The target is the uncharacterized protein MG376 from Mycoplasma genitalium.

Target sequence: MLNCVFLEGEIESTKWSHKKTGFLVTIKQKRLFGERSFTDFFVFYANGQLAFELEAYTQKFKTISIEGILRTYLEKRSGIWKTTIEVVKIMKPNSKVMIDYQES

Starting nanobody, numbered sequentially along the chain: DVQLVESGGGLVQAGGSLRLSCAASGFTFSDYYMYWGRQAPGKGREWVSFINPDGSRTAYASSVKGRFTISRDNAKNTLYLQMNNLKPEDTALYYCAKLDVDESYDLSYSWGQGTQVTVSS

Predicted starting complex, target first:
Amino acid sequence: MLNCVFLEGEIESTKWSHKKTGFLVTIKQKRLFGERSFTDFFVFYANGQLAFELEAYTQKFKTISIEGILRTYLEKRSGIWKTTIEVVKIMKPNSKVMIDYQES
Amino acid sequence: DVQLVESGGGLVQAGGSLRLSCAASGFTFSDYYMYWGRQAPGKGREWVSFINPDGSRTAYASSVKGRFTISRDNAKNTLYLQMNNLKPEDTALYYCAKLDVDESYDLSYSWGQGTQVTVSS
């Protein structure tokens, strides 16, 4: 029942995947832990119509927000289950974040 | 004003071919992703095909893959759909659309009025 991912970040790279016939986006998120800075990288993808919408979006903006679901597949070579993120919807940026950005 | 005007529809026998055109004006055609969709009577809208701005990448719905070909001529501001081996289930109103990605982070479509394709058995 519960399988939902909400991600927002800076677009690091994009590419078309041969194997999945989809469009892949890598985002980065910076987080602070004390005085140290860490960067996480997340990859998500879309197929079909949404892949083209995702590509068009990523060509115009440096930040993207998505709703997605976790998918798995068995990598036959290794026998290890891998997890991927499939995009369900391209989201508008959080409007409260934009308002808080402009507060004095 | 954005205008998208489809043409080339008509009545055709099953197994036949048609070529649809979509004449675009009011925007820089070569900057935009373009799209063919269709709507059969009593059904919702269904995507048919997408093409990127320079025409180097295309995608098709599984129901039309191998039979339909999307293309564009950026010098003539025209989008095309070549439809081969037409089937009665391809009967629909076919329309082109322009994908907009605006400054407020919204995706939206500007649609043409469509051209009717009727495939008889």

None of these binders has been made or assayed, so every structure and outcome is a prediction.

What does N52S+E103D+S104D+D106N do to the starting design? The binder's D106 forms a salt bridge with target K92, its N52 and E103 graze target F52 and F61 respectively, and its S104 has no lasting contact.

Result: Predicted affinity is about unchanged, and the start remains the working design. N106 only brushes target K92, but D104 takes over that bridge and D103 pairs with target K60. Lost packing elsewhere may offset the added pairing.

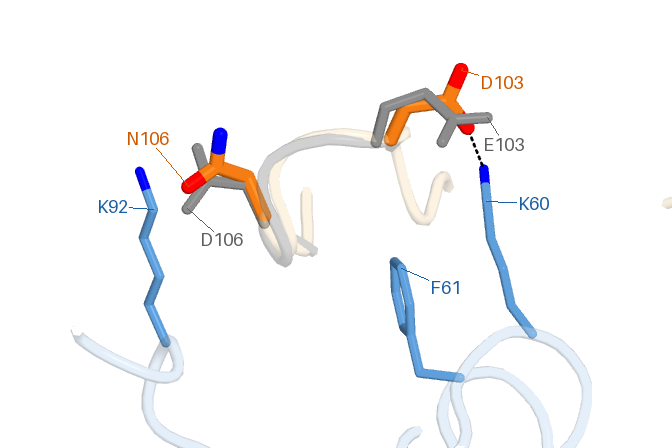
E103D and D106N beside target K60, F61 and K92, with old side chains gray, new ones orange and target residues blue. In every panel, a dashed line is a polar contact in that particular model; the description keeps to bonds found in a majority of the models.

How does V101R+D106S+L107F fare? All three lie in CDR3, where V101 rests against target A56, Y57, K60 and F61, D106 pairs with target K92, and L107 touches target E53, Y57 and I90.

Result: Predicted affinity is far lower, and the variant has no reliable pose to interpret. One possibility is that a charged arginine suits the largely nonpolar patch beside target K60 poorly.

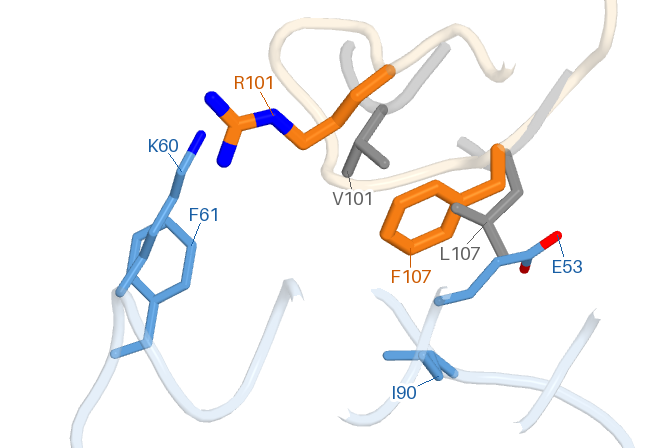
V101R and L107F near target E53, K60, F61 and I90, with the old binder overlaid on the new pose.

What about V101W+Y105R? The binder's V101 sits on the target helix around A56 and Y57, while its Y105 lies against target Y57, F61 and P93.

Result: Predicted affinity increases greatly, and this becomes the working design. W101 keeps the backbone hydrogen bond to target K60, reaches I90 and bonds to the backbone of E53. R105 retains the tyrosine's packing partners and adds hydrogen bonds to target Y57 and T63, including the T63 backbone. Binder D100 also gains a salt bridge with target K60. Broader packing and new polar bonds probably help, though neither replacement is tested alone.

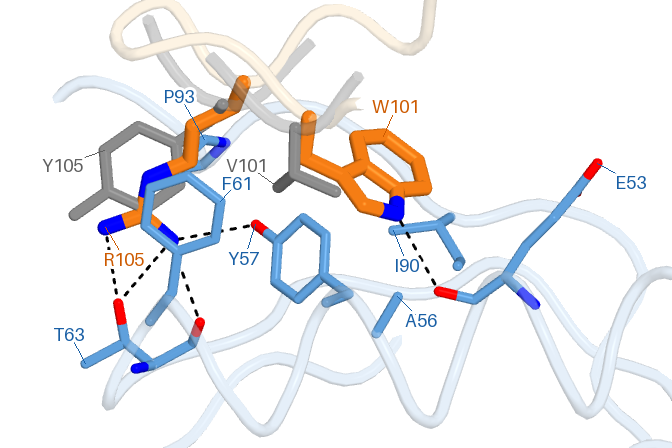
V101W and Y105R among target E53, A56, Y57, F61, T63, I90 and P93.

What follows from A59L+E103D+S104D+D106N? In CDR2, A59 touches target F52. In CDR3, E103 and S104 skim target K60 and K92 respectively, and D106 bridges to that same K92.

Result: Predicted affinity decreases, so the variant is dropped. L59 extends to target G48 and Q49, and D103 pairs with target K60. However, N106 holds target K92 by only a hydrogen bond, D104 supplies no substitute bridge, and binder Y33 loses its bond to target Q59. These losses may outweigh the gains.

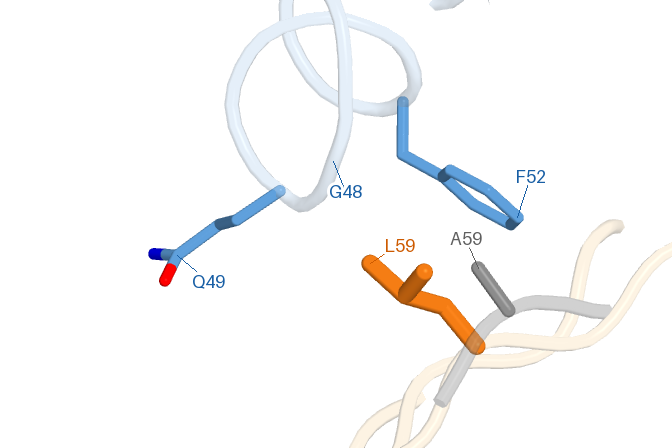
A59L beside target G48, Q49 and F52.

How does R57M+W101I+R105M compare? Binder R57 lies on target W16 and F52, near the like charge of K20. The binder's W101 and R105 flank target Y57 and bond to E53 and T63 respectively.

Result: The variant is far inferior by the score. M57 removes the charge repulsion, but I101 no longer reaches target E53 or I90, and M105 packs without hydrogen bonding. Binder D100 also loses its salt bridge. The CDR3 losses are the likely cause.

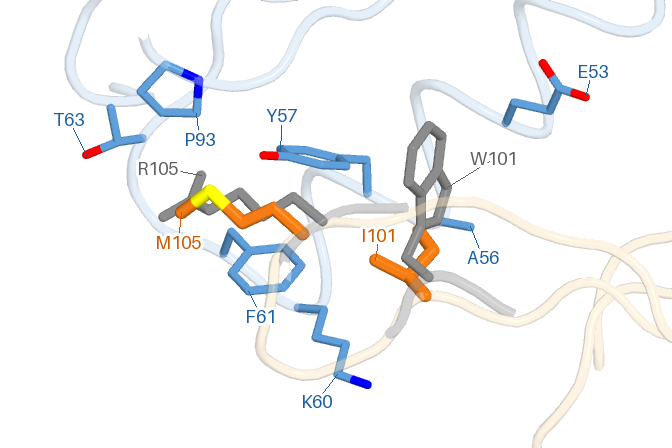
W101I and R105M with target E53, A56, Y57, F61 and T63.

What is the effect of Y35L+A59L+E103D+D106N? Binder Y35 and E103 make glancing contact with target Q49 and K60 respectively, A59 meets target F52, and D106 pairs with target K92.

Result: Predicted affinity is slightly higher, and the variant becomes the working design. L59 spreads over target W16, G48 and F52, D103 bridges to target K60, and N106 bonds to target K92. Binder R57 gains a bridge to target E55. The similar earlier variant had S104D instead of Y35L, so keeping S104, adding L35 or both seems to matter. L35 has no steady contact that would explain this.

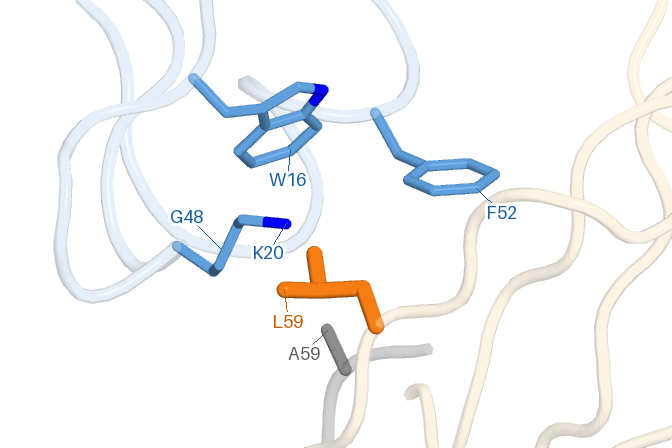
A59L near target W16, K20, G48 and F52.

What happens with L59A+W101V, which restores two starting residues? L59 covers target W16, G48 and F52, and W101 contacts target A56, Y57, I90 and the E53 backbone.

Result: Predicted affinity is lower, and the working design stands. A59 touches only target F52, while V101 picks up packing on target K60 and F61 but gives up I90 and the E53 bond. The smaller side chains probably fill the interface less well.

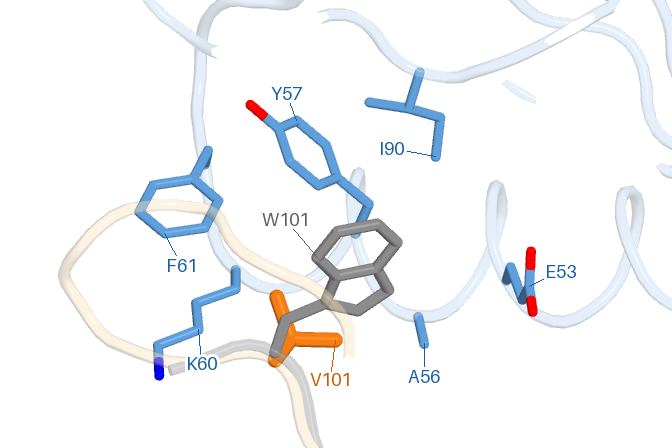
W101V against target E53, A56, Y57, K60, F61 and I90.

Where does W101R+D102E+N106T lead? W101 lies on the target helix, D102 lightly touches target K60 and F61, and N106 hydrogen bonds to target K92.

Result: Predicted affinity decreases sharply, and the binder cannot be placed with confidence. Arginine at binder position 101 is again a suspect, although the other replacements may contribute.

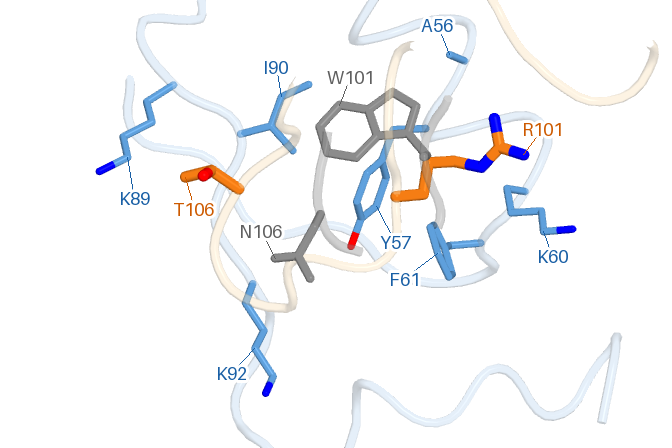
W101R and N106T near target Y57, K60, F61, I90 and K92.

And Y33S+T58W+L59F+W101R? In CDR1, Y33 leans on target F52, E55 and A56. Binder T58 has no stable contact, L59 sits by target W16 and F52, and W101 spans target A56, Y57 and I90.

Result: Predicted affinity is much lower, with no trustworthy pose. Every variant carrying R101 has behaved this way, which suggests, without isolating it, that the site rejects a positive charge.

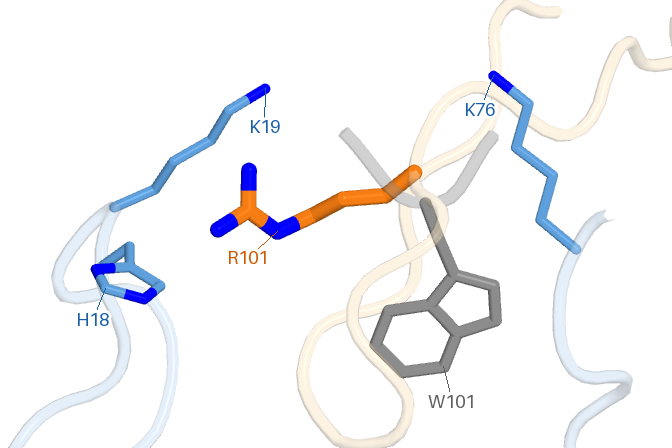
W101R with target H18, K19 and K76, the old binder superimposed on the new pose.

What does Y33F+F50Y+Y109N change? Y33 contacts target F52, E55 and A56, F50 rests on target Q49 and F52, and Y109 hydrogen bonds to target Q49 and E53.

Result: The variant is about level by the score and is not kept. N109 lets go of the target, but the new hydroxyl of Y50 bonds to the same Q49 and E53, plausibly compensating. F33 preserves the old ring's packing and also touches target Q59.

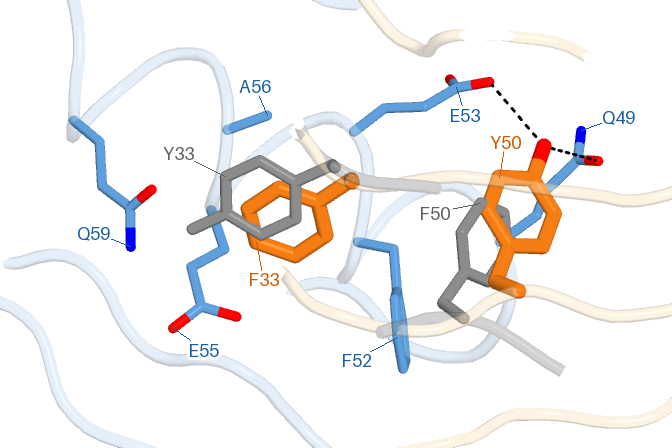
Y33F and F50Y beside target Q49, F52, E53, E55, A56 and Q59.

How does L59A+W101I+R105Y+N106S turn out? L59 covers target W16, G48 and F52, W101 reaches target I90, R105 bonds to target Y57 and T63, and N106 bonds to target K92.

Result: There is a large decrease in predicted affinity. Y105 keeps the arginine's packing but none of its hydrogen bonds, I101 loses target Y57 and I90, A59 loses target W16, and S106 scarcely meets target K92. These losses probably add up.

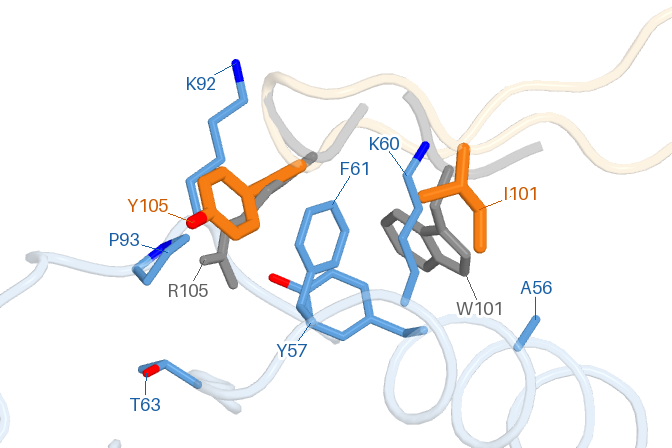
W101I and R105Y among target A56, Y57, K60, F61, T63 and P93.

What comes of Y33T+F50V+W101F? The rings of binder Y33 and F50 both touch target F52, and W101 packs against target A56, Y57 and I90 while bonding to the E53 backbone.

Result: Predicted affinity increases slightly, making this the working design. T33 and V50 still touch target F52, and binder N52 now packs there too and hydrogen bonds to target E55. F101 lies on target A56, Y57 and F61, so the tryptophan's bond to E53 appears dispensable. The smaller side chains may let CDR2 settle closer, but the credit cannot be divided.

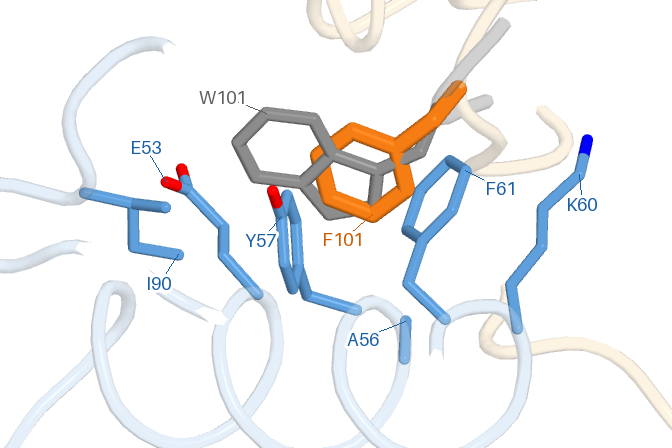
W101F with target E53, A56, Y57, K60, F61 and I90.

What does P53R+L59Y do in CDR2? P53 grazes target E55 and Q59, and L59 now touches target G48, Q49 and F52.

Result: Predicted affinity hardly moves, and the working design is retained. R53 lies against target Q59, and Y59 covers target G48 and F52 much as leucine does. The extra bulk seems to add little.

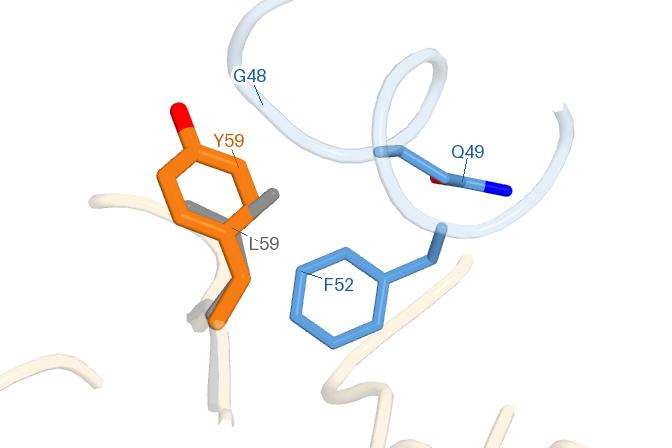
L59Y beside target G48, Q49 and F52.

How about T33L+R57M+F101L+R105I? Binder T33 and R57 touch target F52, the latter also W16. F101 and R105 share target Y57 and F61, with the arginine also bonding to target T63.

Result: This variant is greatly inferior by the score, and its pose is too uncertain to give contacts. Isoleucine cannot make arginine's side-chain hydrogen bonds and leucine lacks an aromatic face, either of which could matter.

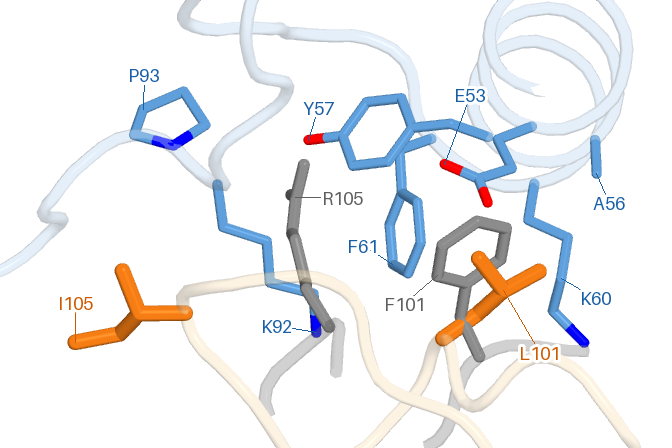
F101L and R105I near target A56, Y57, K60, F61 and P93.

What is the outcome of N52S+F101I+R105Y? Binder N52 bonds to target E55, F101 rests on target A56, Y57 and F61, and R105 bonds to target Y57 and T63.

Result: Predicted affinity is far lower, and the variant is set aside. S52 loses the bond to target E55, and binder D100 loses its bridge to target K60. I101 still packs on the helix, and Y105 bonds to target Y57 and the T63 backbone, though not the T63 side chain. The contacts only partly explain so large a drop.

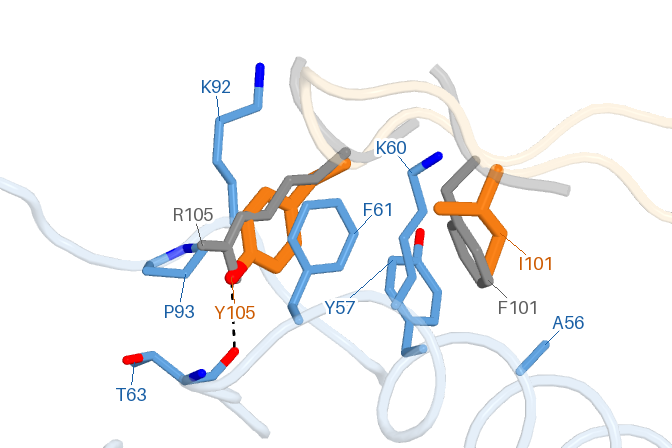
R105Y and F101I among target A56, Y57, K60, F61, T63, K92 and P93.

The best design overall is Y33T+Y35L+F50V+A59L+V101F+E103D+Y105R+D106N relative to the start, with far higher predicted affinity and a confidently modelled interface.

Final sequence: DVQLVESGGGLVQAGGSLRLSCAASGFTFSDYTMLWGRQAPGKGREWVSVINPDGSRTLYASSVKGRFTISRDNAKNTLYLQMNNLKPEDTALYYCAKLDFDDSRNLSYSWGQGTQVTVSS

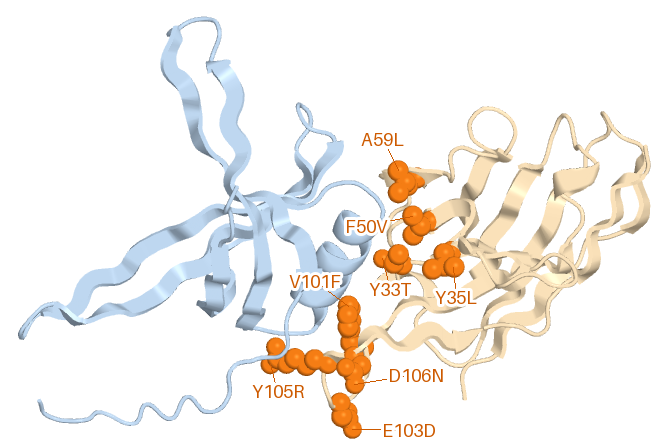
The final complex, with the target pale blue, the binder pale orange and side chains that differ from the start as orange spheres.

The predictions favor a binder whose CDR3 grips the target around Y57 and F61. Binder position 101 does best with an aromatic ring, tryptophan or phenylalanine, and position 105 with arginine, which both packs and hydrogen bonds to target Y57 and T63. Position 105 never changes without 101, so the evidence is strongest for the pair. Nearby, acidic D100 and polar N106 on the binder meet target K60 and K92.

A second patch, around target F52 and Q49, is more permissive. It accepts smaller residues at binder positions 33 and 50 and leucine or tyrosine at 59, while binder W47 and N52 hydrogen bond to target Q49 and E55. The predictions argue against arginine at 101, and against combining an aliphatic residue there with the loss of R105.